The target is the bacterial flagellar protein FliS: MQNYTTLNNRRPNMNPYLVKDILEATQQQLVIKLYDLAIVSCKKHELRKTNNAIQALIDALNFEEENASQIATGLFKLYKYCQDQMRNSNYPIVVRILSELRESWVSVFNNN

The starting binder is an antibody Fv, with each chain numbered sequentially: VH: QVQLQQPGAELVKPGASVKLSCKASGYTFTKYSIHWVKQRPGRGLEWIGRIYAGSGSTAYNEKFKSKATLQVDKPSSTAYMQLSSLTSEDSAVYYCARHPTRSNMALAYWGQGTTLTVSS VL: QAVVTQESALTTSPGETVTLTCRSSTGAVTDGNFPNWVQEKPDHLFTGLIGGTSKRLPGVPARFSGSLIGDKAALTITGGQTEDEAIYFCALVYNGVHVFGGGTKLTVL

Predicted starting complex, target first:
């Protein structure tokens, strides 16, 4: 698994025009709540709850839309990395990654 | 009960074109891509390309870019692959396949394949 | 032009655990290559088993699991059964292009 520094150099650049291309439509309104669940459960060191919330974020991705597929792949890699770090009890890095991604989504939703 | 239905066989002459069909059922056709795969005996599987049924957007393996053309017909939920300028190298079994979900790029559901024979 | 390499053949016995591997000529296999596994049984019957490295697809028995081991993707069959005798293909995705391995013929004796 790549380290966080390598993944951070490839951090997806999210923007409001690509939200519906990145996410399954039925999951868009839940994405912030899923981040919050994952962050809270990660701070409590709850492996299964955290990785289930991250899995829901993965399952919300849409790879069929060509214009957003690179962004969706970047998110997929970061989410998988977080699940692996949870299995290694590396909780602070998971909180940091998910919090930064959450802020990016909040910015995207607020500019719409 | 996702199903991809393909004709069992096609017999064509060298130099001709053929249009292979893949009729989808059991799901919303326009939400998914259809992928096409070639299998020759002893040569494994080769990915030809895919077409997203929602927009008609295509991607091709460069090896097949001048050989294959992918199309969809939304009203009939049918994907097509046209193969042109047929030679004996095009004799193979051709499959269509679909992802399990839009969030997973695996090829989960496969048609039964169409055996194409290019013979004089 | 990436080449994906698998063992050509492996033999196992009922109840045993066997691991099939999938190597990329371009370097280590990562989740970004979206490793996935399909099973071919007689009369060209293809079924997807694993996608996204480790996600078991619907209807696939729990004895099938996927992972990354070292620089390779892996398919592990824990407690293999006689009906698992088949050809197993892995595929890796490179910039939207799918590349299949040569397939591993698994014999269960």
């Amino acid at each position: 698994m790549q380290n966080y520094t390598t993944l951070n150099n490839r951090r997806p650049n999210m923007n409001p025009y690509l939200v519906k291309d990145i996410l399954e439509a039925t999951q868009q309104q839940l994405v912030i709540k899923l981040y919050d669940l994952a962050i809270v459960s990660c701070k409590k060191h709850e492996l299964r709850k955290t990785n289930n919330a991250i899995q829901a974020l993965i399952d919300a991705l849409n790879f069929e839309e060509e214009n957003a597929s690179q962004i969706a792949t970047g998110l997929f890699k970061l989410y998988k990395y977080c699940q692996d770090q949870m299995r290694n009890s590396n909780y602070p890095i998971v909180v940091r990654i998910l919090s930064e991604l959450r802020e990016s989504w909040v910015s995207v939703f607020n500019n719409n | 009960q996702v199903q991809l239905q393909q004709p069992g066989a096609e017999l064509v002459k060298p130099g001709a074109s053929v249009k292979l069909s893949c009729k989808a059922s059991g799901y919303t056709f326009t939400k998914y891509s259809i992928h096409w795969v070639k299998q020759r005996p002893g040569r494994g599987l080769e990915w030809i390309g895919r077409i997203y049924a929602g927009s008609g957007s295509t991607a091709y393996n460069e090896k097949f870019k001048s050989k294959a053309t992918l199309q969809v017909d939304k009203p009939s939920s049918t994907a097509y692959m046209q193969l042109s300028s047929l030679t004996s190298e095009d004799s193979a079994v051709y499959y269509c396949a679909r992802h399990p979900t839009r969030s997973n790029m695996a090829l989960a559901y496969w048609g039964q394949g169409t055996t194409l024979t290019v013979s004089s | 032009q990436a080449v994906v390499t698998q063992e050509s053949a492996l033999t196992t016995s009922p109840g045993e655990t066997v691991t099939l591997t999938c190597r990329s000529s371009t370097g280590a296999v990562t989740d970004g290559n979206f490793p996935n596994w399909v099973q071919e049984k007689p009369d060209h019957l293809f079924t997807g088993l694993i996608g996204g490295t480790s996600k078991r697809l619907p209807g696939v028995p729990a004895r099938f699991s996927g992972s990354l081991i070292g620089d390779k993707a892996a398919l592990t069959i824990t407690g293999g059964q006689t009906e698992d005798e088949a050809i197993y293909f892995c595929a890796l995705v490179y910039n939207g292009v799918h590349v299949f391995g040569g397939g591993t013929k698994l014999t269960v004796l």

The site centres on an acidic stretch of FliS, from Asp59 to Glu66, held mainly by the heavy chain. The light chain meets Asp59 and Phe63, along with Phe76 and Lys80 on a neighbouring helix. All structures and outcomes here are computed and have not been tested experimentally.

## Round 1: heavy 50 and 103

Heavy Arg50, which grazes FliS Glu66, changes to Tyr, and heavy Ser103, which rests against Asp59 and Leu61, to Asn. Predicted binding deteriorates sharply, and the starting design remains the current lead. No reliable pose emerges, so neither substitution can be singled out.

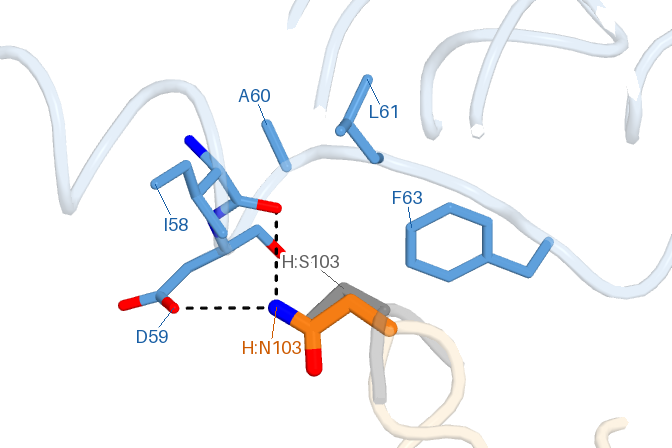
Heavy Ser103 to Asn near FliS Asp59 and Leu61, with the old side chain gray, the new one orange and target residues blue. Dashes in these pictures mark polar contacts in a single prediction; the description keeps to bonds found in a majority of the models.

## Round 2: light 31 and 54

Light Asp31, lying against FliS Phe76 and Lys80 near the like-charged Asp84, becomes Arg. Light Ser54, hydrogen-bonded to Lys80, becomes Thr. Modelled binding strength seems far lower than for the current lead. The pose is uncertain, but Arg may trade repulsion from Asp84 for repulsion from Lys80.

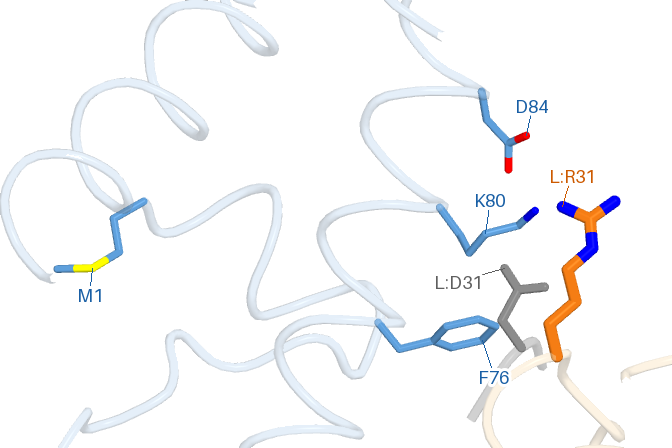
Light Asp31 to Arg near FliS Phe76, Lys80 and Asp84.

## Round 3: heavy 50 and 102

Heavy Arg50 to Tyr returns, now with heavy Arg102 to Asp. Arg102 forms a salt bridge with FliS Glu24, hydrogen-bonds to Asn62 and the Phe63 backbone, and touches Glu64. Versus the current lead, the variant is expected to bind much worse. It cannot be placed reliably, though another carboxylate plausibly suits this acidic patch poorly.

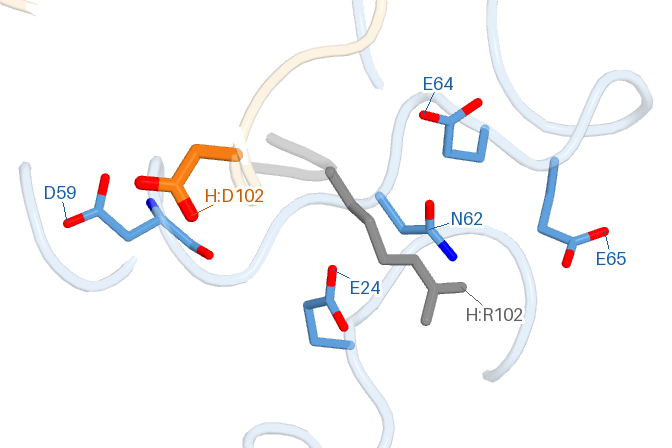
Heavy Arg102 to Asp, overlaid on the earlier pose, near FliS Glu24, Asn62 and Glu64.

## Round 4: heavy 33 and 102

Heavy Ser33, hydrogen-bonded to FliS Glu64, becomes Asn, while heavy Arg102, the partner of Glu24, becomes Pro. The pair improves predicted affinity and becomes the current lead.

Asn33 adds a hydrogen bond to the Glu64 backbone, and heavy Tyr32 and His99 also close around Glu64. Pro102 keeps the backbone bond to Phe63 and still touches Asn62 and Glu64. The Glu24 salt bridge is lost, as are the hydrogen bonds to Asn62 and from heavy Tyr52 to Glu65. A closer grip on Glu64, perhaps with a stiffer CDR-H3, may outweigh these losses.

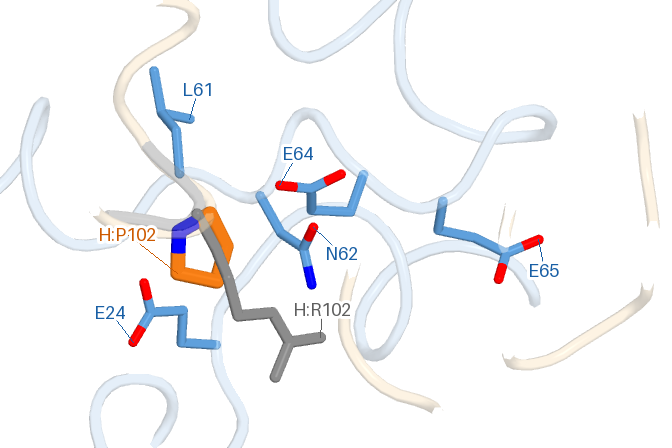
Heavy Arg102 to Pro near FliS Glu24, Asn62 and Glu64.

## Round 5: heavy 103 and light 54

Heavy Ser103, now hydrogen-bonded to the backbone of FliS Asp59 and Leu61, becomes Gly. Light Ser54, only brushing Lys80, becomes Leu. The model says this greatly weakens the interface. It offers no dependable pose, but losing the serine hydroxyl could remove an anchor.

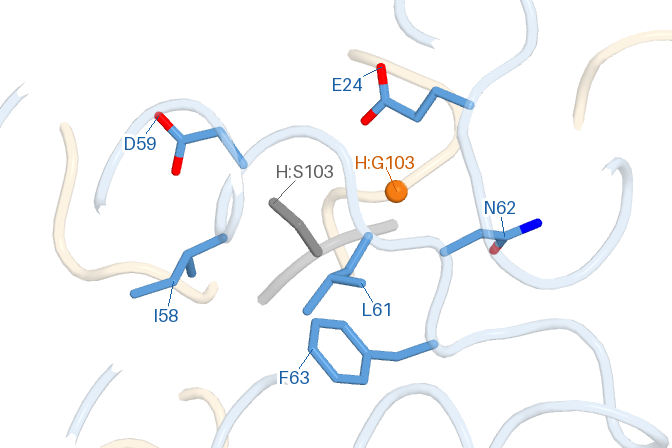
Heavy Ser103 to Gly near FliS Asp59 and Leu61.

## Round 6: heavy 99 and 105

Heavy His99, which touches and hydrogen-bonds to FliS Glu64, becomes Arg, and heavy Met105, lying against Phe63, becomes Pro. Predicted binding deteriorates, and the pair is set aside. Yet Arg99 forms a salt bridge with Glu64, Pro105 still meets Phe63, and heavy Tyr52 regains its bond to Glu65. The contacts do not explain the decline.

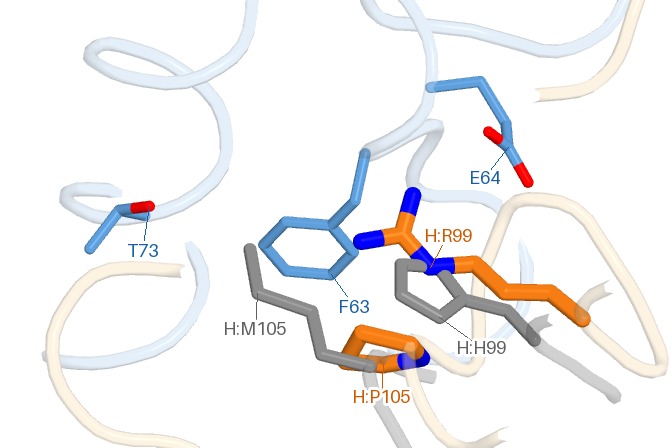
Heavy His99 to Arg and Met105 to Pro near FliS Phe63 and Glu64.

## Round 7: heavy 58 and 99

Heavy Thr58, which has no lasting target contact, changes to Ala, and heavy His99, beside FliS Glu64, to Met. Computed binding strength seems higher than for the current lead, and both are carried forward.

Met99 lies against Glu64 without a hydrogen bond, Ala58 grazes Glu66, and heavy Ser103 loses hold of Leu61. With heavy Asn33 already supplying polar partners, Glu64 may need only a snug neighbour at 99, although Ala58 could also contribute.

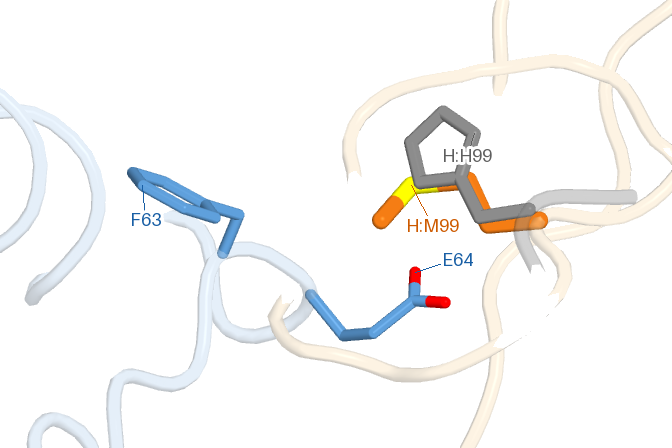
Heavy His99 to Met near FliS Phe63 and Glu64.

## Round 8: heavy 57 and light 34

Heavy Ser57, hydrogen-bonded to FliS Glu66, becomes His, and light Phe34, set against Phe63 and Phe76, becomes Arg. Versus the current lead, the variant is predicted to bind far worse. Its placement is unresolved, but burying a charge between these aromatic rings would probably be costly.

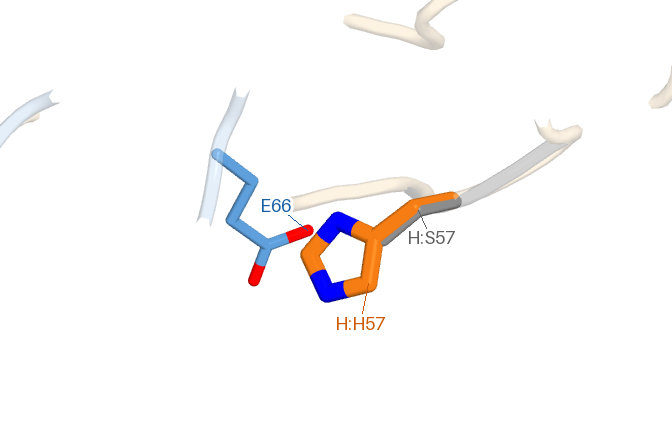
Heavy Ser57 to His, overlaid on the earlier pose, near FliS Glu66.

## Round 9: heavy 106 and light 32

Heavy Ala106, without steady target contact, becomes Gly. Light Gly32, just within reach of FliS Phe76 and Lys77, becomes Met. Together they improve expected affinity and give the new current lead.

Met32 settles against Phe76 and Lys77, plausibly covering nonpolar surface that glycine leaves open. Gly106 makes no steady contact, but heavy Ser103 recovers its backbone bond to Leu61, so an adjustment of CDR-H3 may share the credit.

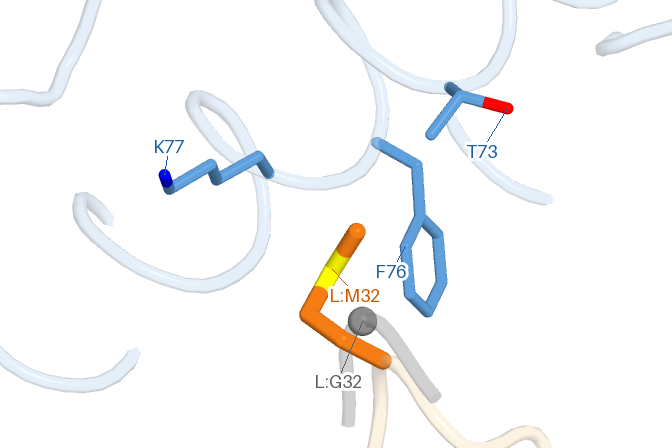
Light Gly32 to Met near FliS Phe76 and Lys77.

## Round 10: heavy 33 and 52

Heavy Asn33, hydrogen-bonded to FliS Glu64, changes to Thr, and heavy Tyr52, lying along Glu64 and Glu65, to Leu. The model says the interface is much weakened. No trustworthy pose results, though both substitutions could loosen the enclosure of Glu64.

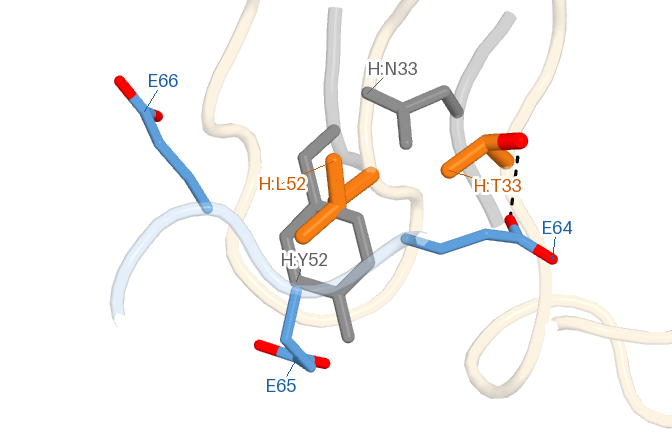
Heavy Asn33 to Thr and Tyr52 to Leu near FliS Glu64 and Glu65.

## Round 11: heavy 50 and 57

Heavy Arg50, at the edge of FliS Glu66, becomes Lys, and heavy Ser57, bonded to that glutamate, becomes Val. Predicted binding deteriorates steeply. The geometry is uncertain, but Lys preserves the charge whereas Val cannot replace the hydroxyl, a possible cause.

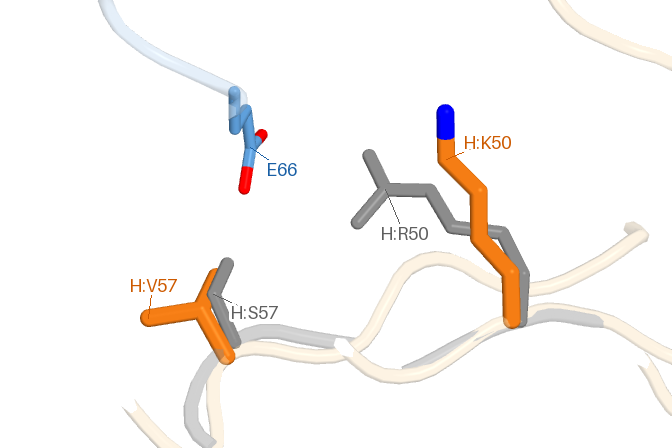
Heavy Arg50 to Lys and Ser57 to Val, overlaid on the earlier pose, near FliS Glu66.

## Round 12: heavy 103 and light 34

Heavy Ser103, bonded to the backbone of FliS Asp59 and Leu61, changes to Pro, and light Phe34, against Phe63 and Phe76, to Tyr. Modelled binding strength seems far below that of the current lead. No convincing pose is found. Proline lacks both the hydroxyl and the backbone NH, though Tyr34 may also be responsible.

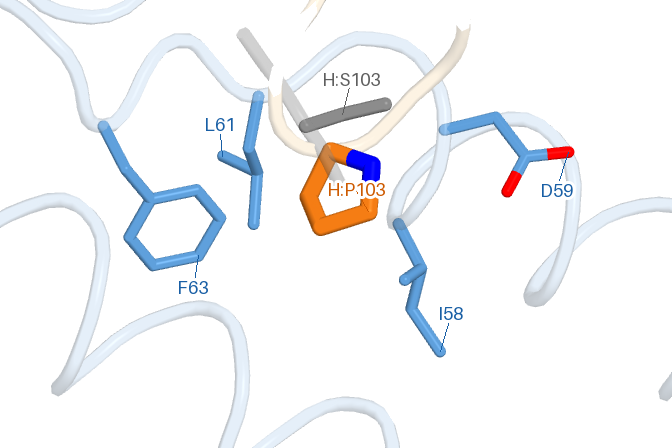
Heavy Ser103 to Pro near FliS Asp59 and Leu61.

## Round 13: heavy 32 and 50

Heavy Tyr32, which flanks FliS Glu64, becomes Ile, and heavy Arg50, near Glu66, becomes Gly. Versus the current lead, the variant is expected to bind much worse, and its position is unclear. Arg50 may matter more than its slight contact suggests, although it is never changed alone.

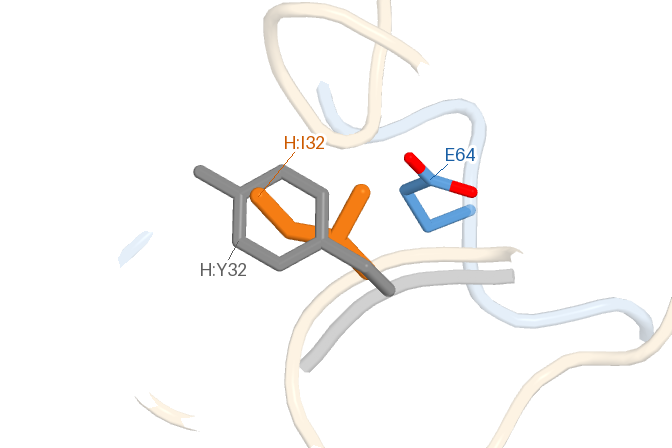
Heavy Tyr32 to Ile, overlaid on the earlier pose, near FliS Glu64.

## Round 14: heavy 33 and light 32

Heavy Asn33, bonded to FliS Glu64, reverts to Ser, and light Met32, against Phe76 and Lys77, becomes Asp. The pair greatly weakens predicted affinity. Ser33 still bonds to Glu64 but loses the bond to its backbone. Asp32 touches Lys77 without a salt bridge and leaves Phe76. These losses probably outweigh a new contact between heavy Pro102 and Glu24.

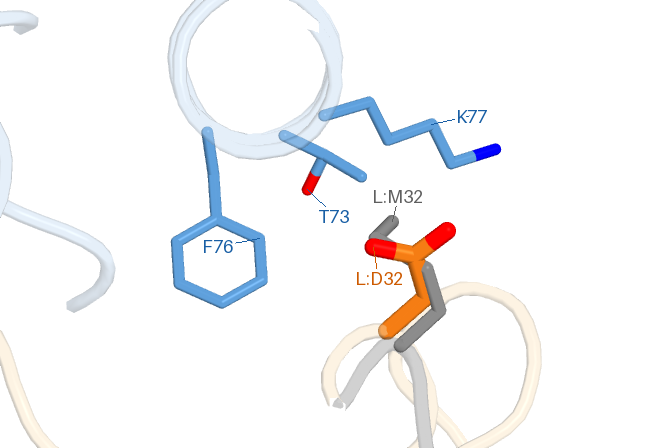
Light Met32 to Asp near FliS Phe76 and Lys77.

## Round 15: heavy 32 and light 34

Heavy Tyr32, beside FliS Glu64, changes to Leu, and light Phe34, against Phe63 and Phe76, to Tyr. The model says the interface weakens considerably. Both new residues keep the same partners, so the contacts leave this unexplained. A buried hydroxyl at light 34 or a lost ring at heavy 32 might be the cost.

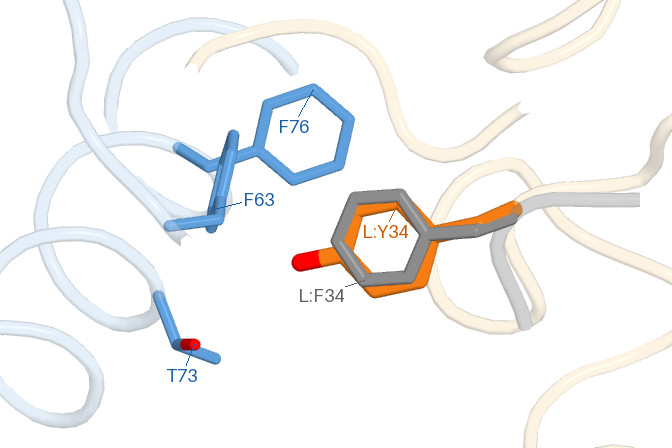
Light Phe34 to Tyr near FliS Phe63 and Phe76.

## The resulting design

The best design, from round 9, carries heavy Asn33, Ala58, Met99, Pro102 and Gly106 with light Met32. Its interface is modelled with confidence, and it is predicted to bind far better than the start.

Its sequence is: VH: QVQLQQPGAELVKPGASVKLSCKASGYTFTKYNIHWVKQRPGRGLEWIGRIYAGSGSAAYNEKFKSKATLQVDKPSSTAYMQLSSLTSEDSAVYYCARMPTPSNMGLAYWGQGTTLTVSS VL: QAVVTQESALTTSPGETVTLTCRSSTGAVTDMNFPNWVQEKPDHLFTGLIGGTSKRLPGVPARFSGSLIGDKAALTITGGQTEDEAIYFCALVYNGVHVFGGGTKLTVL

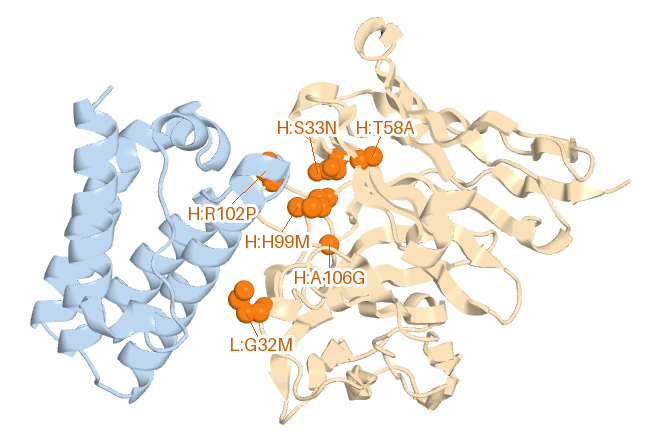
The final complex, with FliS pale blue, the binder pale orange and the substituted side chains as orange spheres.

The predictions favor a binder that encloses FliS Glu64, with a hydrogen-bonding amide at heavy 33, aromatic rings at heavy 32 and 52, and uncharged packing from Met99 and Pro102. Small hydroxyl side chains suit heavy 57, facing Glu66, and heavy 103, facing the backbone around Asp59. FliS Phe63 and Phe76 favor nonpolar cover from heavy Met105 and light Phe34 and Met32. At the rim, light Asp31 and Lys55 form salt bridges with Lys80 and Asp59, while the bridge to Glu24 appears dispensable.

The predictions argue against charged or more polar residues beside the two phenylalanines, an acid at heavy 102, a base at light 31, and replacing heavy Arg50, Ser57 or Ser103. Because every substitution is tested in a pair, these preferences for single positions remain inferences.